# Editing an antibody Fv against UPF0102 protein CFX1CAM_1078

Our target is the UPF0102 protein CFX1CAM_1078, from Chloroflexota: MTYQKRIGKIGEAIAAKHLASKGYQILDQNFTSRFGEIDLVALDKDCVAFVEVKTRTSVGFGHPEESITESKLEKLENTALLWLEAHPEAPDDWRIDVIAILLDHQDNLRELKHFVNTI

We start from this antibody Fv, numbered sequentially along each chain: VH: EVQLVQSGAEVKKPGESLKISCKGSGYTFTSSTIGWVRQMPGKGLEWMGMIFTKNSKTYYSEKFKVQVTISADKSISTAYLQWSSLKASDTAMYYCARSDYGNYNPLAYWGQGTLVTVSS VL: DIVMTQTPLSLSVTPGQPASISCRSSQSLVSSNGITFLHWYLQKPGQSPQLLIYEASNRESGVPDRFSGSGSGTDFTLKISRVEAEDVGVYYCMQSRDGTITFGQGTKVEIK

Folding the sequences together gives this model.
Amino acid sequence: MTYQKRIGKIGEAIAAKHLASKGYQILDQNFTSRFGEIDLVALDKDCVAFVEVKTRTSVGFGHPEESITESKLEKLENTALLWLEAHPEAPDDWRIDVIAILLDHQDNLRELKHFVNTI
Amino acid sequence: EVQLVQSGAEVKKPGESLKISCKGSGYTFTSSTIGWVRQMPGKGLEWMGMIFTKNSKTYYSEKFKVQVTISADKSISTAYLQWSSLKASDTAMYYCARSDYGNYNPLAYWGQGTLVTVSS
Amino acid sequence: DIVMTQTPLSLSVTPGQPASISCRSSQSLVSSNGITFLHWYLQKPGQSPQLLIYEASNRESGVPDRFSGSGSGTDFTLKISRVEAEDVGVYYCMQSRDGTITFGQGTKVEIK
């Protein structure tokens, strides 16, 4: 398992805990479609949040990559639509969120930013 | 039982418009995608594009993106394939097919086909 | 687009003998979660295509067990253990990875 894949899995676990602590219900993890993948699917009251988790280990001069490219956004939207079609019991309202996670060198959480409805 | 019933054969002249239909029954129409596939006489299968029936978002093969319009009317469980100006090269059999997400297969159930003939 | 290459393009088989069709893709069709986006269809003369095998190796309901699919990554095979007269037609592989869909060129199976 590469370093990037390992910290990504740690970040996803942290993001899932964060969402649960805020009252979200985790509906799915690592959902795969022919268009792409969604890291987390969570219910926020009557709205399904499709969550992209971005994990990094350095602060640098970097600005977090909170924005999503148009190409990545289209893949996320198509994948979200497939999830909704597969889960007709889910609410019709949905959105795409980003959770940006910064870890220290011991893989401990330093910072978490949750960007709601980035579309 | 899942069924996709397409509109009947069409004989057209170049330059005419055309809209063919695909009506789904035996399932919840908005729980699957509808794709369109072209088969030119004596040739293989070509995927043209699809529609997410829940919100009418379309996704086209680059080859067909400006040549056809895919649409749906979920109130009557029907998807459409439309040309604004037909060409002789549009002569083909056109199939609709719906997804079966449980199999990760976008073309699991097929309509009977609509033959479109475009000639002067 | 992912290119799908079928071999052979034509196959003439004595009834009761096995047949094998190969399909190769220009990119892997297997997701990180192990899902394989490769499917096989039969188009009998004058009919719509019908699904035979989904996700490389799973037979669709009603498909006889003489049909089997195998393979992974970029190399896939459809086998018919004993060809029957009703098996004539054109066989297609199809990939559904990366949003766009492409078919192989087709393999025409005939009885000799």

Every structure and every effect on binding that we discuss comes from a prediction model, with no laboratory measurement behind it.

## Heavy-chain N105E

The heavy-chain N105E mutant is predicted to bind far worse than the parent sequence, our name for the best design so far. Asn105, in CDR-H3, has no steady contact with the target, yet with glutamate there the antibody cannot be placed reliably. The contacts don't explain this, and we keep asparagine.

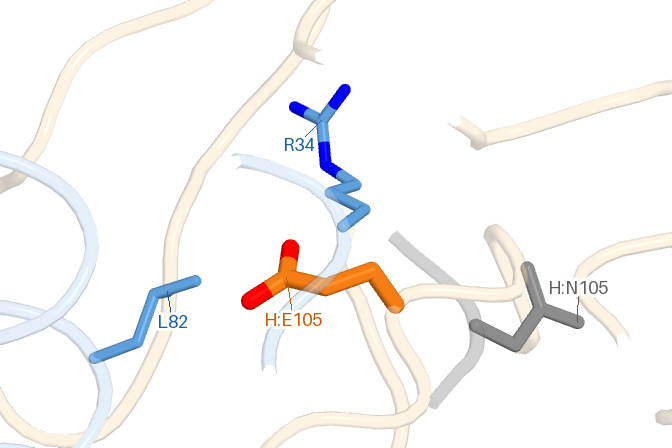
Heavy-chain N105E, with the old side chain in gray, the new one in orange, and target Arg34 and Leu82 in blue. Here and below, any dashes link polar atoms that lie close in one sampled model; the text goes by what most predictions agree on, which may be fewer bonds.

## Heavy-chain F52L and K54F, light-chain N33Y

Taken together, heavy-chain F52L and K54F and light-chain N33Y are expected to make binding far weaker. In the parent sequence, heavy-chain Phe52 in CDR-H2 rests against target Phe35, Asn78, Leu81 and Leu82, and its neighbour Lys54 forms a salt bridge with target Asp92. Light-chain Asn33, in CDR-L1, hydrogen-bonds to target Thr32 and the Asn30 backbone.

The mutant has no convincing docked position. Losing the ring, the charge or the small polar side chain could each be responsible, and we keep none of the edits.

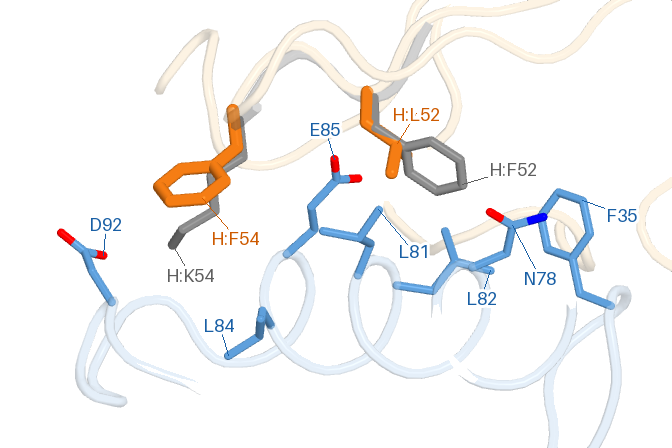
Heavy-chain K54F and F52L laid onto the earlier pose, with target Phe35, Asn78, Leu81, Leu82 and Asp92.

## Heavy-chain P106F

The heavy-chain P106F mutant's predicted affinity sinks below that of the parent sequence. Pro106, in CDR-H3, lies against target Arg34, whereas phenylalanine finds no lasting partner. Heavy-chain Tyr104 picks up contact with target Leu82, apparently without making up the loss. Proline's compact ring may help shape this loop, and it stays.

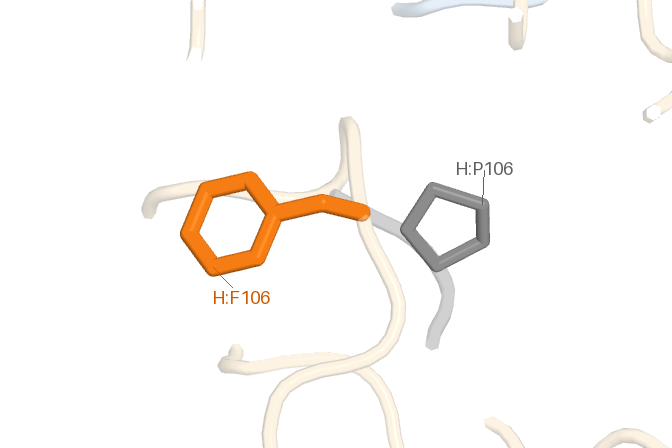
Heavy-chain P106F, with the old binder laid onto the new pose and no target residue close enough to draw.

## Heavy-chain T33S

Once heavy-chain T33S is introduced, the modelled interaction strengthens. This CDR-H1 residue hydrogen-bonds to target Glu85 through its backbone both before and after, so the contacts offer no explanation. Perhaps dropping threonine's methyl group lets the loop settle more comfortably. Ser33 joins the parent sequence.

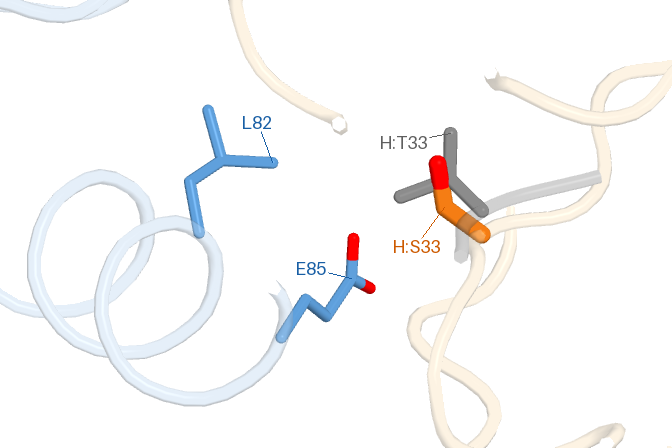
Heavy-chain T33S, with target Leu82 and Glu85.

## Heavy-chain N105E on the Ser33 background

On this new background, the heavy-chain N105E mutant is predicted to bind worse. Neither asparagine nor glutamate makes a stable contact. The target site carries several acidic residues, so an added negative charge may be unwelcome, though that is only an inference. Asn105 remains.

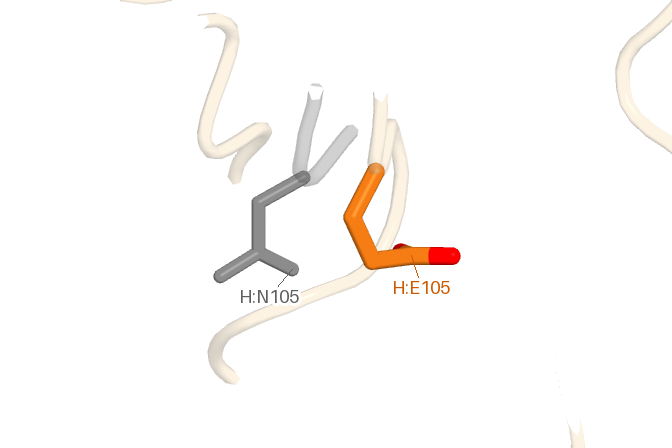
Heavy-chain N105E, with no target residue near enough to be shown.

## Heavy-chain F52R and N103D, light-chain F37L

As a set, heavy-chain F52R and N103D and light-chain F37L give a mutant expected to bind far less tightly. Arginine puts a charge where heavy-chain Phe52 meets a largely hydrophobic patch. In the parent sequence, heavy-chain Asn103 in CDR-H3 hydrogen-bonds to the target's Thr32 backbone and touches its Ser33, while light-chain Phe37 in CDR-L1 covers target Ser33 and Arg34.

No reliable complex emerges, so we cannot see new contacts or divide the blame. The parent sequence stands.

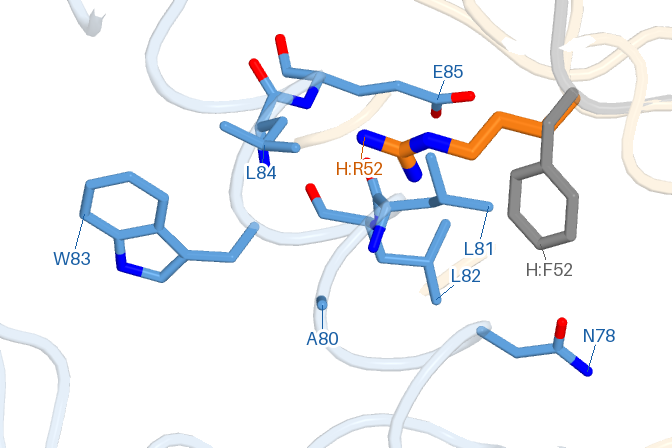
Heavy-chain F52R laid onto the earlier pose, with target residues including Asn78, Leu81, Leu82 and Glu85.

## Heavy-chain F52Y and T58H, light-chain R97E

With heavy-chain F52Y and T58H and light-chain R97E, computed affinity falls far below that of the parent sequence. Before the edits, heavy-chain Thr58 in CDR-H2 only grazes target Glu74, and light-chain Arg97 in CDR-L3 only grazes target Arg34. Afterwards, the antibody's placement is uncertain.

Tyrosine's hydroxyl may fit poorly in the patch that heavy-chain Phe52 occupies, but the bulkier histidine or the charge reversal could matter as much. We leave all three behind.

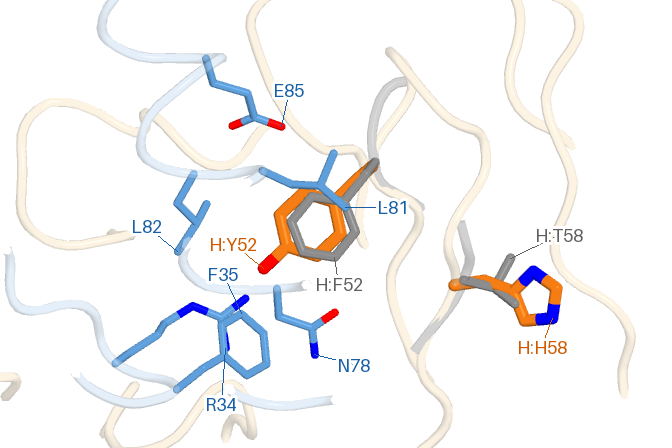
Heavy-chain F52Y and T58H laid onto the earlier pose, with target Arg34, Phe35, Asn78, Leu81 and Leu82.

## Heavy-chain K54R and Y101G, light-chain F37W

Once heavy-chain K54R and Y101G and light-chain F37W are in place, the predicted interaction grows stronger. Heavy-chain Arg54 keeps lysine's contact with target Leu84 and its salt bridge to Asp92. Light-chain Trp37 lies on target Ser33 and Arg34, as phenylalanine does. Heavy-chain Tyr101, in CDR-H3, touches the target in the starting design but has no steady contact in this parent sequence, and glycine just brushes target Glu85 and Ala86. Light-chain Ile35 loses its contact with target Thr32.

Two edits thus preserve their chemistry with larger groups, and the other removes a seemingly idle ring. Any of them might supply the gain, and all three go forward.

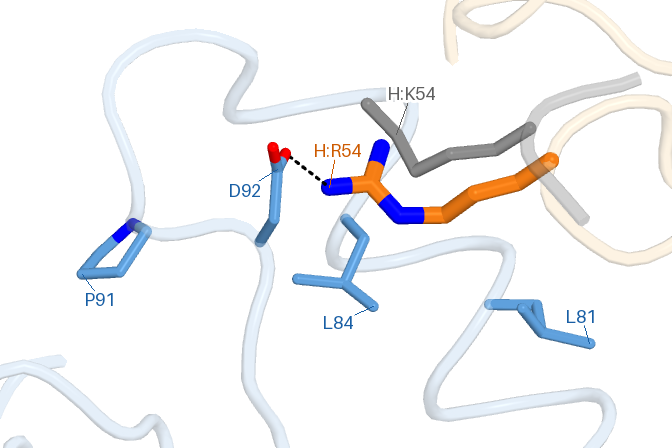
Heavy-chain K54R, with target Leu81, Leu84, Pro91 and Asp92.

## Light-chain W37Y, S96Y and D98E

The light-chain W37Y, S96Y and D98E mutant is predicted to bind far worse. Tyr37 still meets target Arg34 but gives up tryptophan's contact with target Ser33. In CDR-L3, Tyr96 presses on target Arg34, which serine hardly reaches, and position 98 stays marginal with either acid. The smaller ring at 37 or crowding from Tyr96 may be the cost. We carry none of these forward.

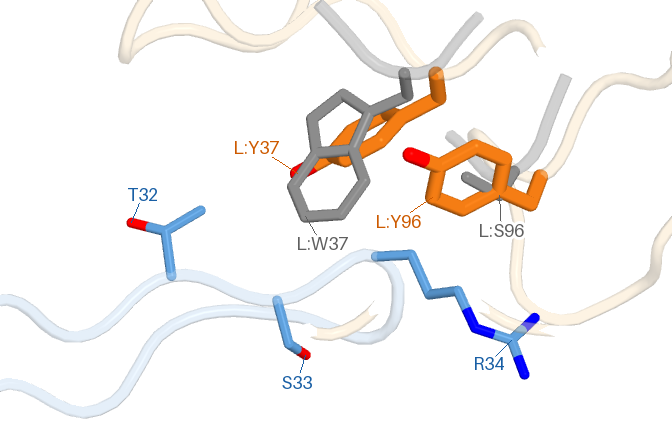
Light-chain W37Y and S96Y, with target Thr32, Ser33 and Arg34.

## Heavy-chain R54M and K57N, light-chain S96Y

Combined, heavy-chain R54M and K57N and light-chain S96Y are expected to loosen binding greatly. Heavy-chain Met54 touches target Leu81 but cannot form the salt bridge to Asp92. Heavy-chain Lys57, also in CDR-H2, pairs with target Glu74, lies along Glu77 and Leu81, and hydrogen-bonds to Asn78; the shorter asparagine scarcely reaches Glu77 and Asn78.

Light-chain Tyr96 again meets target Arg34, while heavy-chain Pro106 loses its packing there and light-chain Gly99 loses a hydrogen bond. Removing two positive charges that face acids is a plausible cause, although tyrosine may contribute. The parent sequence is unchanged.

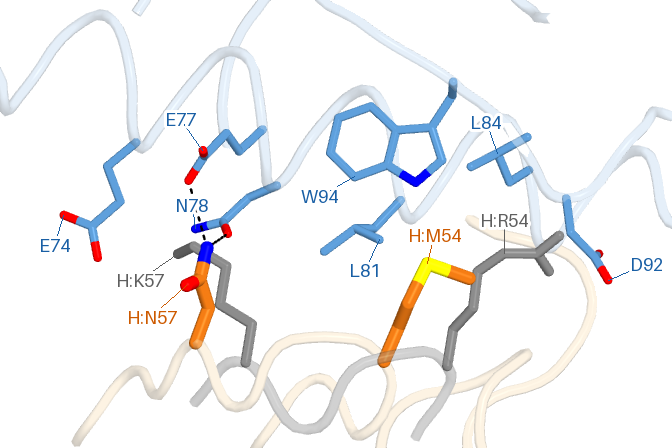
Heavy-chain K57N and R54M, with target Glu74, Glu77, Asn78, Leu81, Leu84 and Asp92.

## Heavy-chain M50E

The heavy-chain M50E mutant's computed affinity drops below that of the parent sequence. Met50, in CDR-H2, sits against target Phe35, and glutamate trades that for a salt bridge with target Arg34. Heavy-chain Phe52 and Thr53 gain contacts with target Glu85, and heavy-chain Arg54 with the target's His87 backbone. However, heavy-chain Lys57 loses its bonds to target Glu74 and Asn78, and light-chain Asn33 its packing against target Thr32.

A new salt bridge, it seems, need not repay the contacts it displaces. We keep methionine.

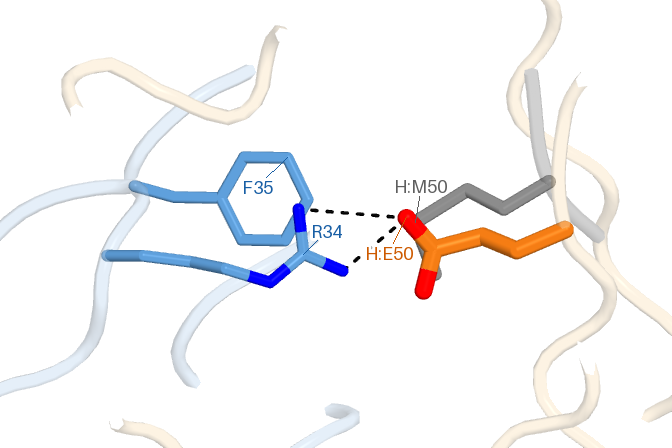
Heavy-chain M50E, with target Arg34 and Phe35.

## Heavy-chain S33T, light-chain W37Y and R97Q

Once heavy-chain S33T and light-chain W37Y and R97Q are introduced, the modelled interaction weakens sharply, and no trustworthy pose remains. The first edit undoes our earlier gain at the residue bonded to target Glu85. The second shrinks the ring over target Ser33 and Arg34, and the third removes a charge at the fringe of that arginine. We cannot separate their effects, and we keep none.

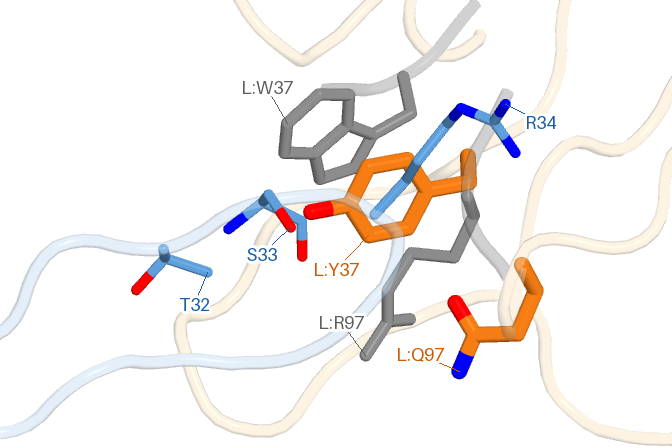
Light-chain W37Y and R97Q, with target Thr32, Ser33 and Arg34.

## Heavy-chain N103G

The heavy-chain N103G mutant is predicted to bind about as well as the parent sequence. Asn103 contacts target Phe31 and Ser33 and hydrogen-bonds to the Thr32 backbone, whereas glycine merely skims target Arg34 and Leu82. Light-chain Ile101 gains contact with target Arg34, which may compensate. With no net gain, asparagine stays.

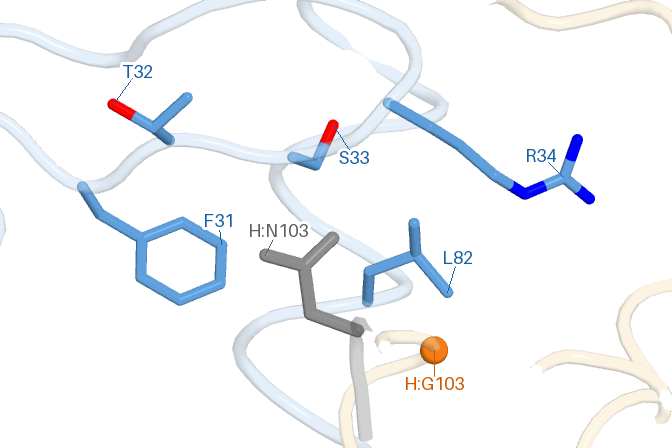
Heavy-chain N103G, with target Phe31, Thr32, Ser33, Arg34 and Leu82.

## Light-chain G99E

Taken alone, light-chain G99E is expected to make binding tighter. Gly99, in CDR-L3, holds target Arg34 through backbone hydrogen bonds. Glutamate loses the backbone-to-backbone bond but still hydrogen-bonds to that residue, and it now lies against target Phe35 and forms a salt bridge with Lys75. That added reach probably explains the gain.

Elsewhere, heavy-chain Ser99 gains a hydrogen bond to target Glu85, light-chain Ile101 meets target Arg34, and light-chain Asn33 stops packing against target Thr32. We keep the edit.

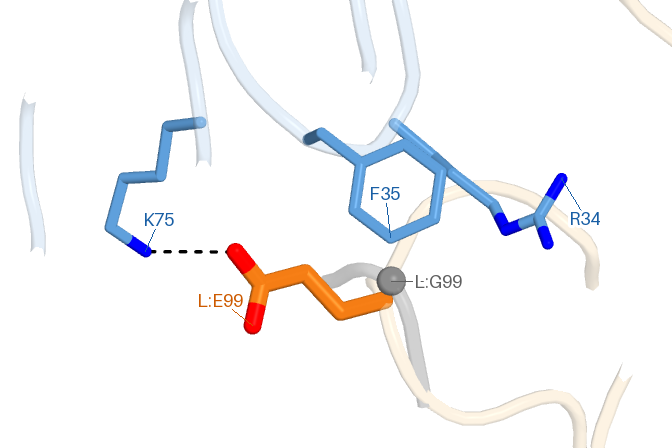
Light-chain G99E, with target Arg34, Phe35 and Lys75.

## Heavy-chain T33S, K54R and Y101G with light-chain F37W and G99E

These five edits make our best design, which has a confidently modelled interface and is predicted to bind far better than the start: VH: EVQLVQSGAEVKKPGESLKISCKGSGYTFTSSSIGWVRQMPGKGLEWMGMIFTRNSKTYYSEKFKVQVTISADKSISTAYLQWSSLKASDTAMYYCARSDGGNYNPLAYWGQGTLVTVSS VL: DIVMTQTPLSLSVTPGQPASISCRSSQSLVSSNGITWLHWYLQKPGQSPQLLIYEASNRESGVPDRFSGSGSGTDFTLKISRVEAEDVGVYYCMQSRDETITFGQGTKVEIK

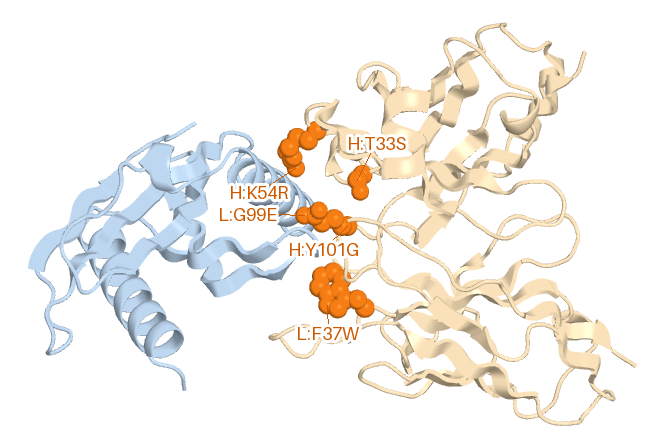
The whole final complex, with the target pale blue, the binder pale orange, and side chains that differ from the start as orange spheres.

So what does this target want? The predictions favor a hydrophobic centre, with heavy-chain Met50, Phe52 and Tyr59 around target Phe35, and Phe52 also reaching the helix at Leu81 and Leu82. Around it they favor long side chains of complementary charge: heavy-chain Arg54 for target Asp92, heavy-chain Lys57 for target Glu74, and light-chain Glu99 for target Lys75. They prefer serine at heavy-chain 33 and proline at 106, while heavy-chain 103 tolerates glycine. Light-chain Trp37, a broad ring over target Ser33, is favored along with heavy-chain Gly101 and Arg54, though only as a group.

The predictions disfavor glutamate at heavy-chain 50 or 105 and phenylalanine at 106. Mutants that replace heavy-chain Phe52, remove the CDR-H2 positive charges, replace light-chain Arg97, or put tyrosine at light-chain 37 or 96 also fare poorly, but those edits always come in company, so the case for avoiding each is less certain.